Interviewer: The target is RNA polymerase subunit sigma from Rhodococcus: MLQEGSLDVLAAAARSGSRESMASLYAAFRPMVVLRCRAELDQAVSDSAADAACVAVLTAVCDGSETYQPFLRVLYASTSIAIARAASDGFSGGSLPPPTTLPIVERDVLVLRLIVGLDTKATATSLARTTDEVSLDLHRALRRLRKLSSPNAIRKVLTVTREVGEGWHSGVCRGRSGGSPISD

The starting nanobody, numbered sequentially along its chain, is: QVQLVESGGGLVQAGGSLRLSCAASGFIFILASTAWYRQAPGKEREWVAAISGLAGLTRYADSVKGRFTISRDNAKNTVYLQMNSLKPEDTAVYYCNVNEIRAGRGIYNYWGQGTQVTVSA

Computed backbone of the complex, before any changes:
Amino acid sequence: MLQEGSLDVLAAAARSGSRESMASLYAAFRPMVVLRCRAELDQAVSDSAADAACVAVLTAVCDGSETYQPFLRVLYASTSIAIARAASDGFSGGSLPPPTTLPIVERDVLVLRLIVGLDTKATATSLARTTDEVSLDLHRALRRLRKLSSPNAIRKVLTVTREVGEGWHSGVCRGRSGGSPISD
Amino acid sequence: QVQLVESGGGLVQAGGSLRLSCAASGFIFILASTAWYRQAPGKEREWVAAISGLAGLTRYADSVKGRFTISRDNAKNTVYLQMNSLKPEDTAVYYCNVNEIRAGRGIYNYWGQGTQVTVSA
């Protein structure tokens, strides 16, 4: 369960020296960092970027330099920096390919809502945007995916979006289907 | 469920080219990171190339940089590995790998059956 207020309380307690709160905070945020890095980076660098991002988040918590920001904003910003660094380090031989699927604002919302599993309010907090803007960008992202994907793929996306909108809350994983979980 | 079907392997003379394909189904392909690995006899499986899902970022092992190109076709749910200037040391079984991310369920890793590439001197 990833309540915005609970993360802020854990971060404040960790900053004050609570090792238990630091461990609880880390356990809560690390999966979000891993999922985002895996969504935005190739497999060769995503895990090392997640490690770097986690270190950056813990450093920001301990420094106290961002005490006036919600923890989710700090998490998003620190992870974004680590992702940008990893993307640049891995690309040799010229310019990065242009993004061809989604504008960055729509991609951010898609990743946080559907991959990380944050609700609309938590996503809005992470991006420093309104819940209306988040909802609109998600709808735009899904519309673009409909144009770029097979009908079966878009049906799966629409099913996930309905589940997220109807009762999906951060923190609870539901059952698994085929394949080997990486974090098993 | 998720299926990965590799094709395009075979026997080729040194200096030749092959194009491997990995047709994927059963997941949201545009959100998945895909990669090619290879395993030569008596060696550990090694990463060859990767392509991210959303950003389309590509990365290559040093041993294949400049000779191999990874690409994806999202409309066909297919990843390709174009292999040019092949060398006998490229001889291996090539595997397609997918990291599928499911919201709230975790990260799932899938492997294809592999396709043999043999490069003769």

Designer: All structures and outcomes here come from comparing computed models, not from measurement.

Interviewer: The first variant is Ser33Arg/Tyr110Phe. Ser33 in CDR1 hydrogen-bonds with the target's Gln43, while Tyr110 in CDR3 grazes its Gly178 and Gly179. Does the pair strengthen or weaken the complex?

Designer: It weakens the predicted complex greatly, leaving no reliable binding arrangement. Arginine may be too long for the serine's place, but the changes cannot be judged separately. The starting design remains the incumbent.

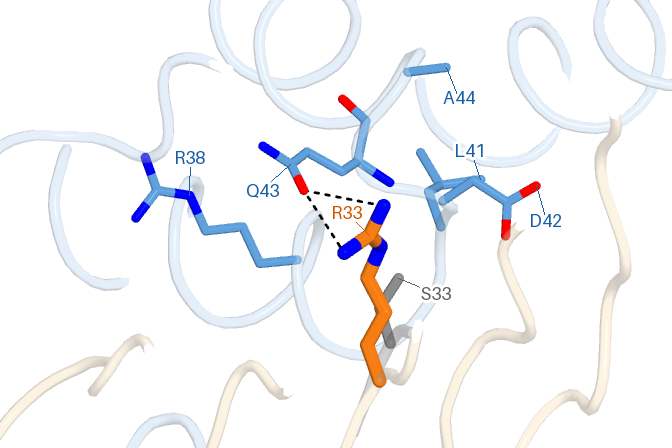
Ser33Arg near the target's Leu41, Asp42 and Gln43, with the old side chain gray, the new one orange and target residues blue. These views use one predicted model apiece and draw its polar contacts as dashes; a bond that most other predictions lack is treated as absent in the text.

Interviewer: Ala50 in CDR2 rests against the target's Asp42. Which binds more tightly, the Ala50Asn variant or the incumbent?

Designer: The incumbent, by a wide predicted margin. The variant finds no convincing placement, which suggests that a spot suited to a methyl group cannot take a larger, polar amide.

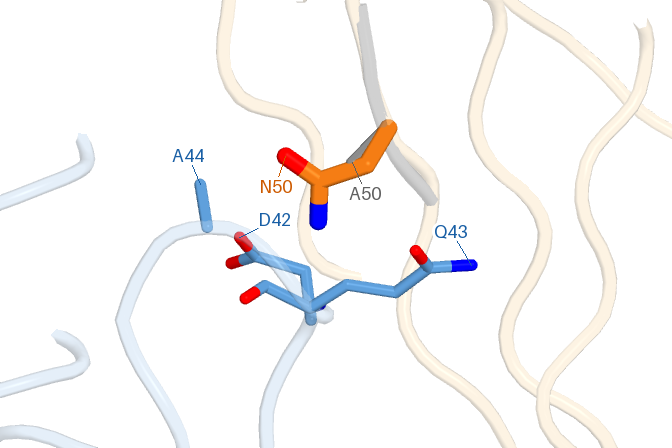
Ala50Asn, overlaid on the earlier pose, near the target's Asp42, Gln43 and Ala44.

Interviewer: Leu31 in CDR1 brushes the target's Leu110 and Ile115. Is Leu31His a gain or a loss?

Designer: Seemingly a large loss, with no dependable pose in the model. Those neighbours are hydrophobic and probably offer histidine's polar ring no partner.

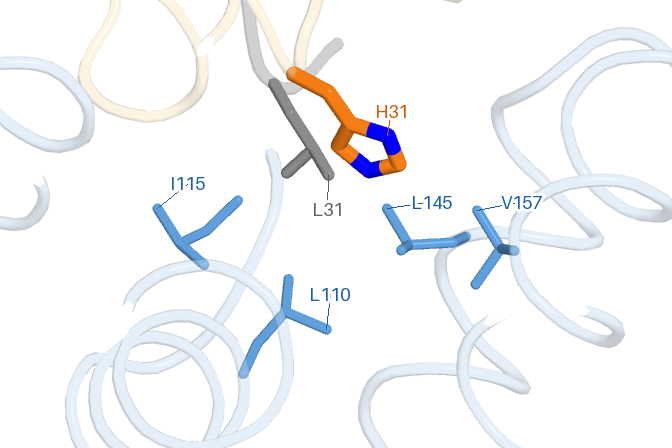
Leu31His, overlaid on the earlier pose, near the target's Leu110, Ile115 and Leu145.

Interviewer: Ala55 in CDR2 lightly touches the target's Glu40 and Arg107. What does Ala55Ile do to binding?

Designer: It impairs predicted binding, and the variant's placement is uncertain. A bulky hydrocarbon branch may fit poorly beside those charged residues.

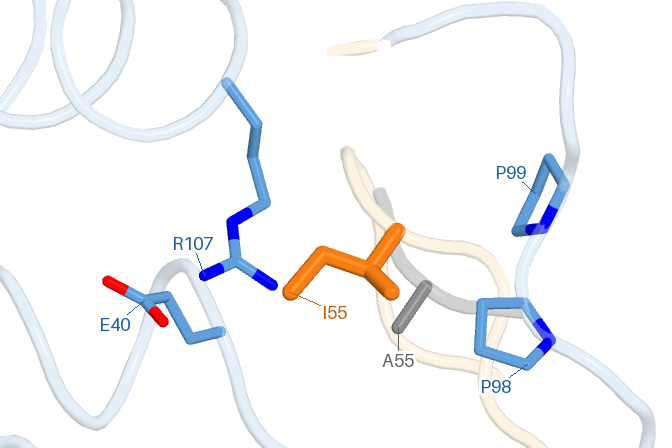
Ala55Ile near the target's Glu40, Pro98 and Arg107.

Interviewer: Ser52 in CDR2 lies against the target's Leu41 and Asp42, and Gly104 in CDR3 skims its Ile115, Trp168 and Arg174. Which way, if any, does Ser52Tyr/Gly104Met move binding?

Designer: Sharply downward in the prediction, with no trustworthy complex. Both changes add bulk where there was little, so either could crowd the interface.

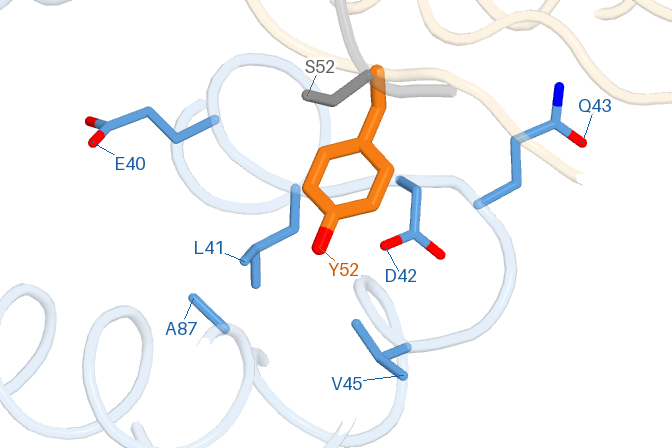
Ser52Tyr, overlaid on the earlier pose, near the target's Glu40, Leu41 and Asp42.

Interviewer: Thr58 in CDR2 makes only glancing contact with the target's Gly90 and Phe91. Does Thr58Ile strengthen or weaken the complex?

Designer: It strengthens the modelled complex, and this variant becomes the incumbent. Ile58 itself has no consistent target contact. The binder's Lys65 gains a hydrogen bond to the backbone of target Gly90, while its Arg59 and Asn99 lose theirs to target Ala86 and Arg38. These contacts do not clearly explain the gain.

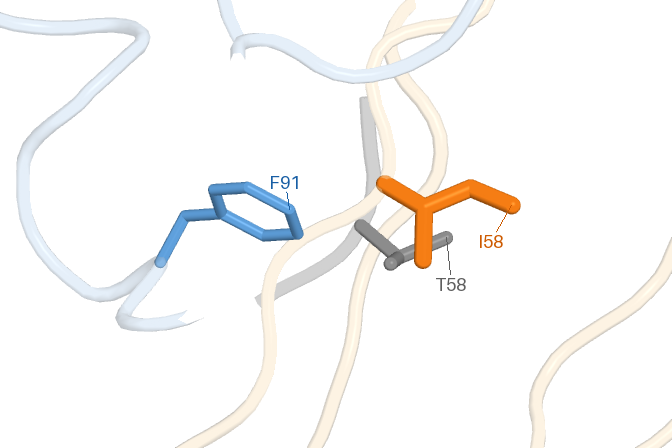
Thr58Ile near the target's Phe91.

Interviewer: Next door, Leu57 sits against the target's Ala87 and Pro97. Which binds more tightly, the Leu57Phe variant or the incumbent?

Designer: Neither; their predictions look equivalent, so the incumbent stays. Phe57 meets the target's Leu41 and Ala87, and the binder's Arg59 also reaches Ala87. But its Ser33 loses a hydrogen bond to target Gln43, and its Ala103 leaves target Ile115. A ring apparently fits, with gains and losses cancelling.

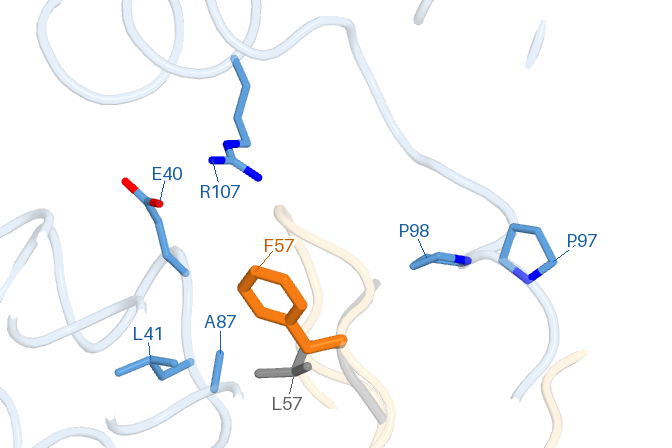
Leu57Phe near the target's Leu41, Ala87 and Pro97.

Interviewer: Consider Leu57Tyr/Glu100His, replacing that same leucine and a CDR3 glutamate with no lasting target contact. Gain or loss?

Designer: A predicted gain, and both changes carry forward. Tyr57 lies against the target's Leu41 and Ala87 and hydrogen-bonds to both the side chain and backbone of its Asp42. His100 makes no regular contact. The binder's Tyr60 gains a backbone hydrogen bond with target Gly90, as Lys65 loses its own. Tyrosine's hydroxyl, which phenylalanine lacks, is a plausible explanation, but a contribution from His100 cannot be excluded.

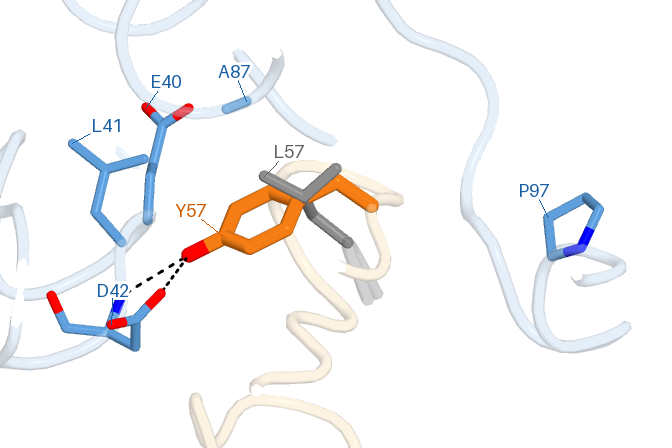
Leu57Tyr near the target's Leu41, Asp42 and Ala87.

Interviewer: Tyr108 in CDR3 leans on the target's Gly175 and Arg176. What does Tyr108Glu do?

Designer: It enhances predicted binding and joins the incumbent. Glu108 forms no persistent contact, so a salt bridge to Arg176 cannot be claimed, and the binder's Asn109 stops touching target Ile182. Contact with the target's tail seems dispensable, though that does not explain the improvement.

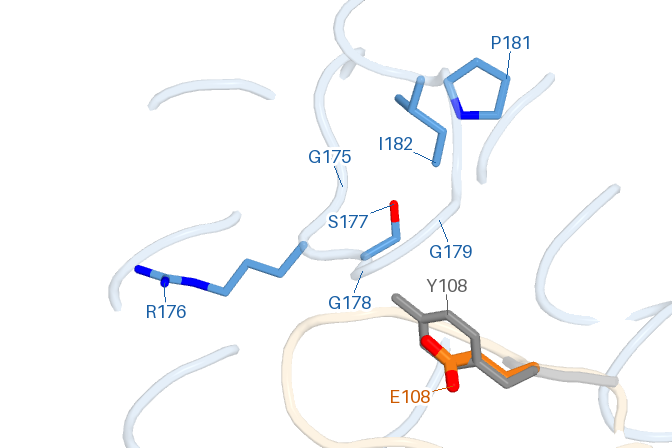
Tyr108Glu near the target's Gly175, Arg176 and Ile182.

Interviewer: Ser33 now hydrogen-bonds to the backbone of the target's Ala39 and Leu41 and touches its Asp42, which Tyr57 also holds. Which way does Ser33Gly/Tyr57Ile move binding?

Designer: Far downward, the model suggests, and no credible pose emerges. Each change removes a hydroxyl from around the same stretch of target. Losing those hydrogen bonds is a likely cause, though the blame cannot be divided.

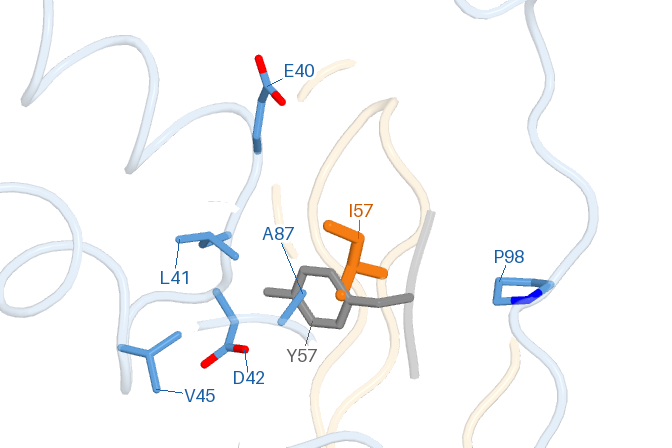
Tyr57Ile near the target's Leu41, Asp42 and Ala87.

Interviewer: Asn109 in CDR3 nestles against the target's Gln43 and hydrogen-bonds to it. Does Asn109Arg strengthen or weaken the complex?

Designer: It weakens it severely in the prediction. Arg109 only grazes target Asp47, and the binder shifts. Its Tyr37 loses a hydrogen bond to target Ala44, and its Tyr57 loses those to Asp42. Arginine probably overshoots a partner that a short amide reaches well.

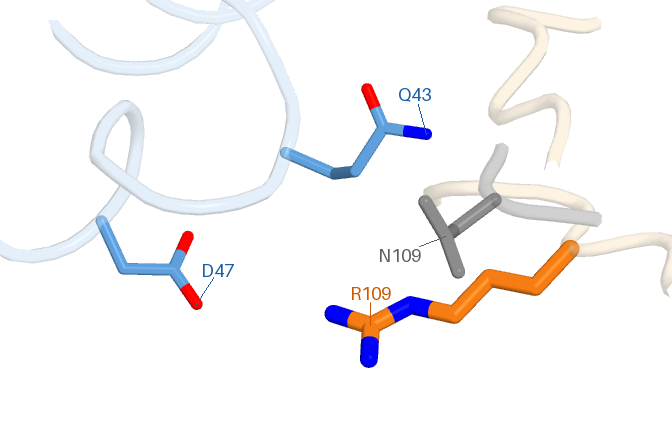
Asn109Arg near the target's Gln43 and Asp47.

Interviewer: Ser52 now hydrogen-bonds to the backbone of the target's Glu40. With Ser52Tyr alone, which binds more tightly, variant or incumbent?

Designer: The incumbent is predicted to, by far, and the variant has no well-defined placement. Here the tyrosine is enough to do the damage. It keeps a hydroxyl, but at the end of a ring that is probably too large to fit.

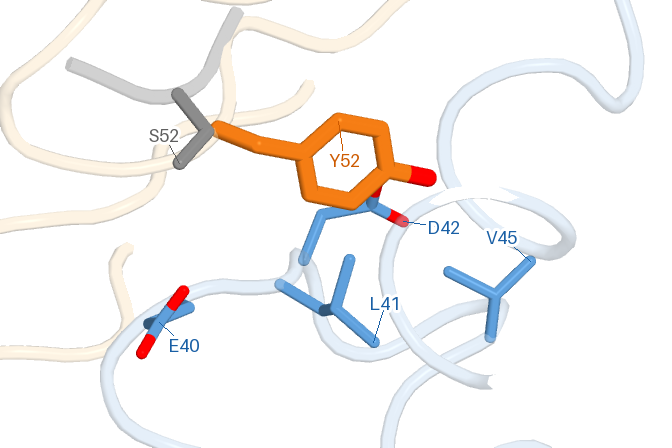
Ser52Tyr, overlaid on the earlier pose, near the target's Glu40, Leu41 and Asp42.

Interviewer: Ile101 in CDR3 presses against the target's Ile115. Is Ile101His a gain or a loss?

Designer: Seemingly a heavy loss. His101 lies against target Arg38 and Ala39 instead, and the modelled pose moves. Some new packing appears, but the binder's Tyr37 and Leu54 lose hydrogen bonds to target Ala44 and Arg107. The contact between isoleucines may help hold the binder in register.

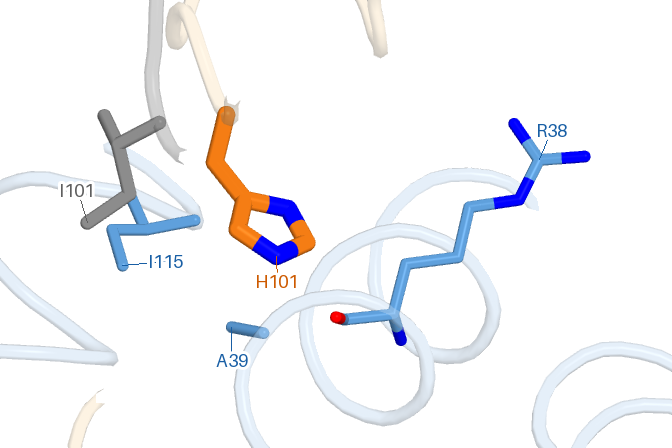
Ile101His near the target's Arg38, Ala39 and Ile115.

Interviewer: Leu31 now fits against the target's Leu110 and Leu145, and Asn99 in CDR3 hydrogen-bonds to the backbone of its Leu41. What does Leu31Tyr/Asn99Gln do?

Designer: It badly impairs predicted binding, and the model cannot place the binder with confidence. Tyrosine could crowd the hydrophobic patch, or glutamine's extra carbon could misplace the amide. This pair cannot tell us which matters.

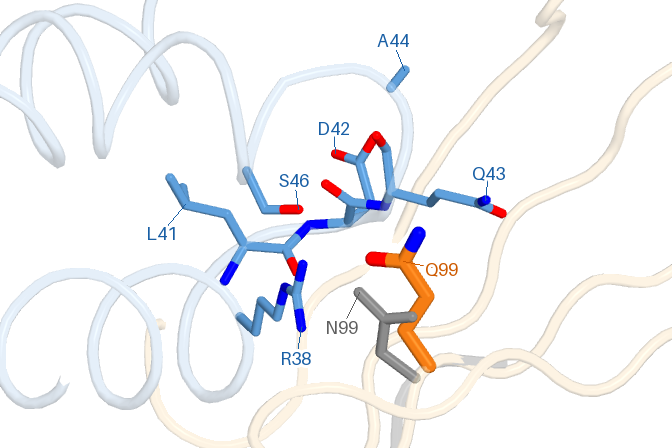
Asn99Gln, overlaid on the earlier pose, near the target's Arg38, Leu41 and Gln43.

Interviewer: Leu54 in CDR2 touches the target's Ala39, Glu40 and Arg107, and its backbone hydrogen-bonds to that arginine. Which way does Leu54Phe move binding?

Designer: Downward, in the model. Phe54 lies against target Arg107, Leu110 and Val111, while the binder's Ser52 and Ala55 lose their hold on target Glu40. The ring finds hydrophobic company, but seemingly at the cost of drawing CDR2 away from Glu40.

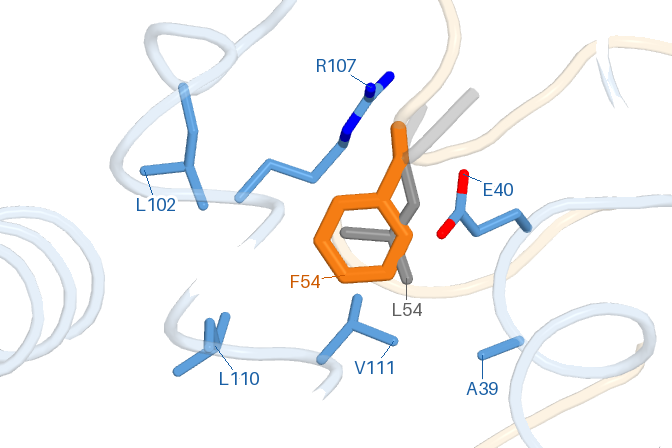
Leu54Phe near the target's Glu40, Arg107, Leu110 and Val111.

Interviewer: Gly104 now makes just a faint contact with the target's Val160. Does Gly104Gln strengthen or weaken the complex?

Designer: The prediction is much weaker. Gln104 merely brushes target Val164, yet the binder's Tyr37, Leu54 and Tyr57 lose hydrogen bonds to target Ala44, Arg107 and the Asp42 backbone. Local contacts do not account for that; perhaps CDR3 needs glycine's flexibility to take its shape.

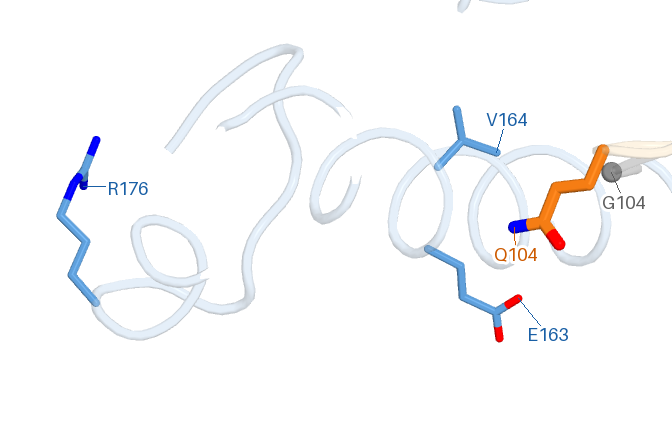
Gly104Gln near the target's Glu163, Val164 and Arg176.

Interviewer: Ser52Ile/Asn109His replaces the serine bonded to the target's Glu40 backbone and the asparagine bonded to its Gln43. Which binds more tightly, variant or incumbent?

Designer: The incumbent, with a large predicted lead; the variant yields no reliable complex. Isoleucine cannot make serine's side-chain hydrogen bond, and histidine has a different shape from asparagine. Either could be responsible.

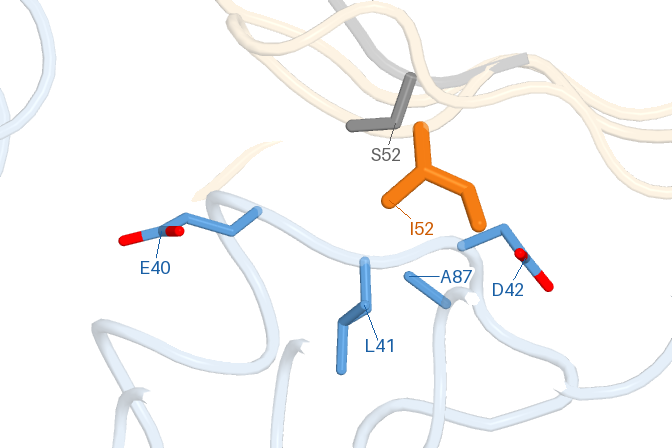
Ser52Ile, overlaid on the earlier pose, near the target's Glu40, Leu41 and Asp42.

Interviewer: Which design comes out best overall?

Designer: The one carrying Leu57Tyr/Thr58Ile/Glu100His/Tyr108Glu. It is predicted to bind far better than the start, with a confidently modelled interface.

Its sequence is: QVQLVESGGGLVQAGGSLRLSCAASGFIFILASTAWYRQAPGKEREWVAAISGLAGYIRYADSVKGRFTISRDNAKNTVYLQMNSLKPEDTAVYYCNVNHIRAGRGIENYWGQGTQVTVSA

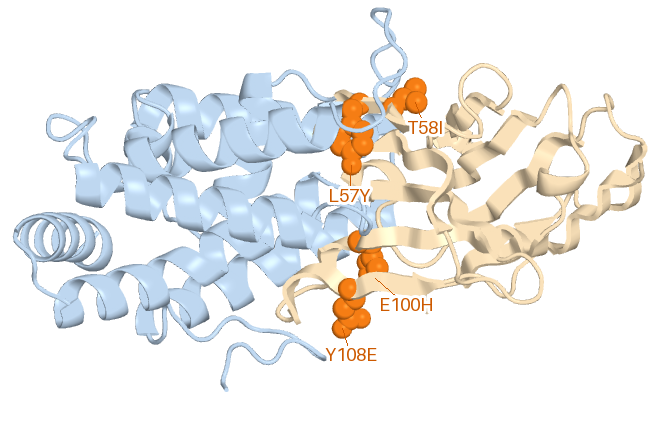
The whole final complex, with the target pale blue, the binder pale orange and side chains that differ from the start as orange spheres.

Interviewer: What does this target want from a binder?

Designer: The predictions favor a close, polar fit around the target's stretch from Ala39 to Ala44. The binder's Ser33, Ser52, Asn99 and Tyr37 hydrogen-bond to its backbone, Asn97 and Asn109 hold Gln43, and Arg59 forms a salt bridge with Asp42. Binder position 57 accepts a ring, and the best design has a tyrosine there that also bonds to Asp42.

Around that centre, they favor aliphatic side chains: the binder's Ile30 and Leu31 against target Leu145, Ile101 against Ile115, and Leu54 beside Glu40 and Arg107. Isoleucine at binder position 58 and glutamate at 108 also help, for reasons the contacts leave unclear.

They argue against enlarging the binder's Ala50, Ser52, Ala55 or Gly104, lengthening Asn109, putting histidine at 31 or 101, or putting phenylalanine at 54. Above all, they favor keeping the hydrogen bonds to that central stretch, since the new packing seen in the weaker variants does not make up for losing them.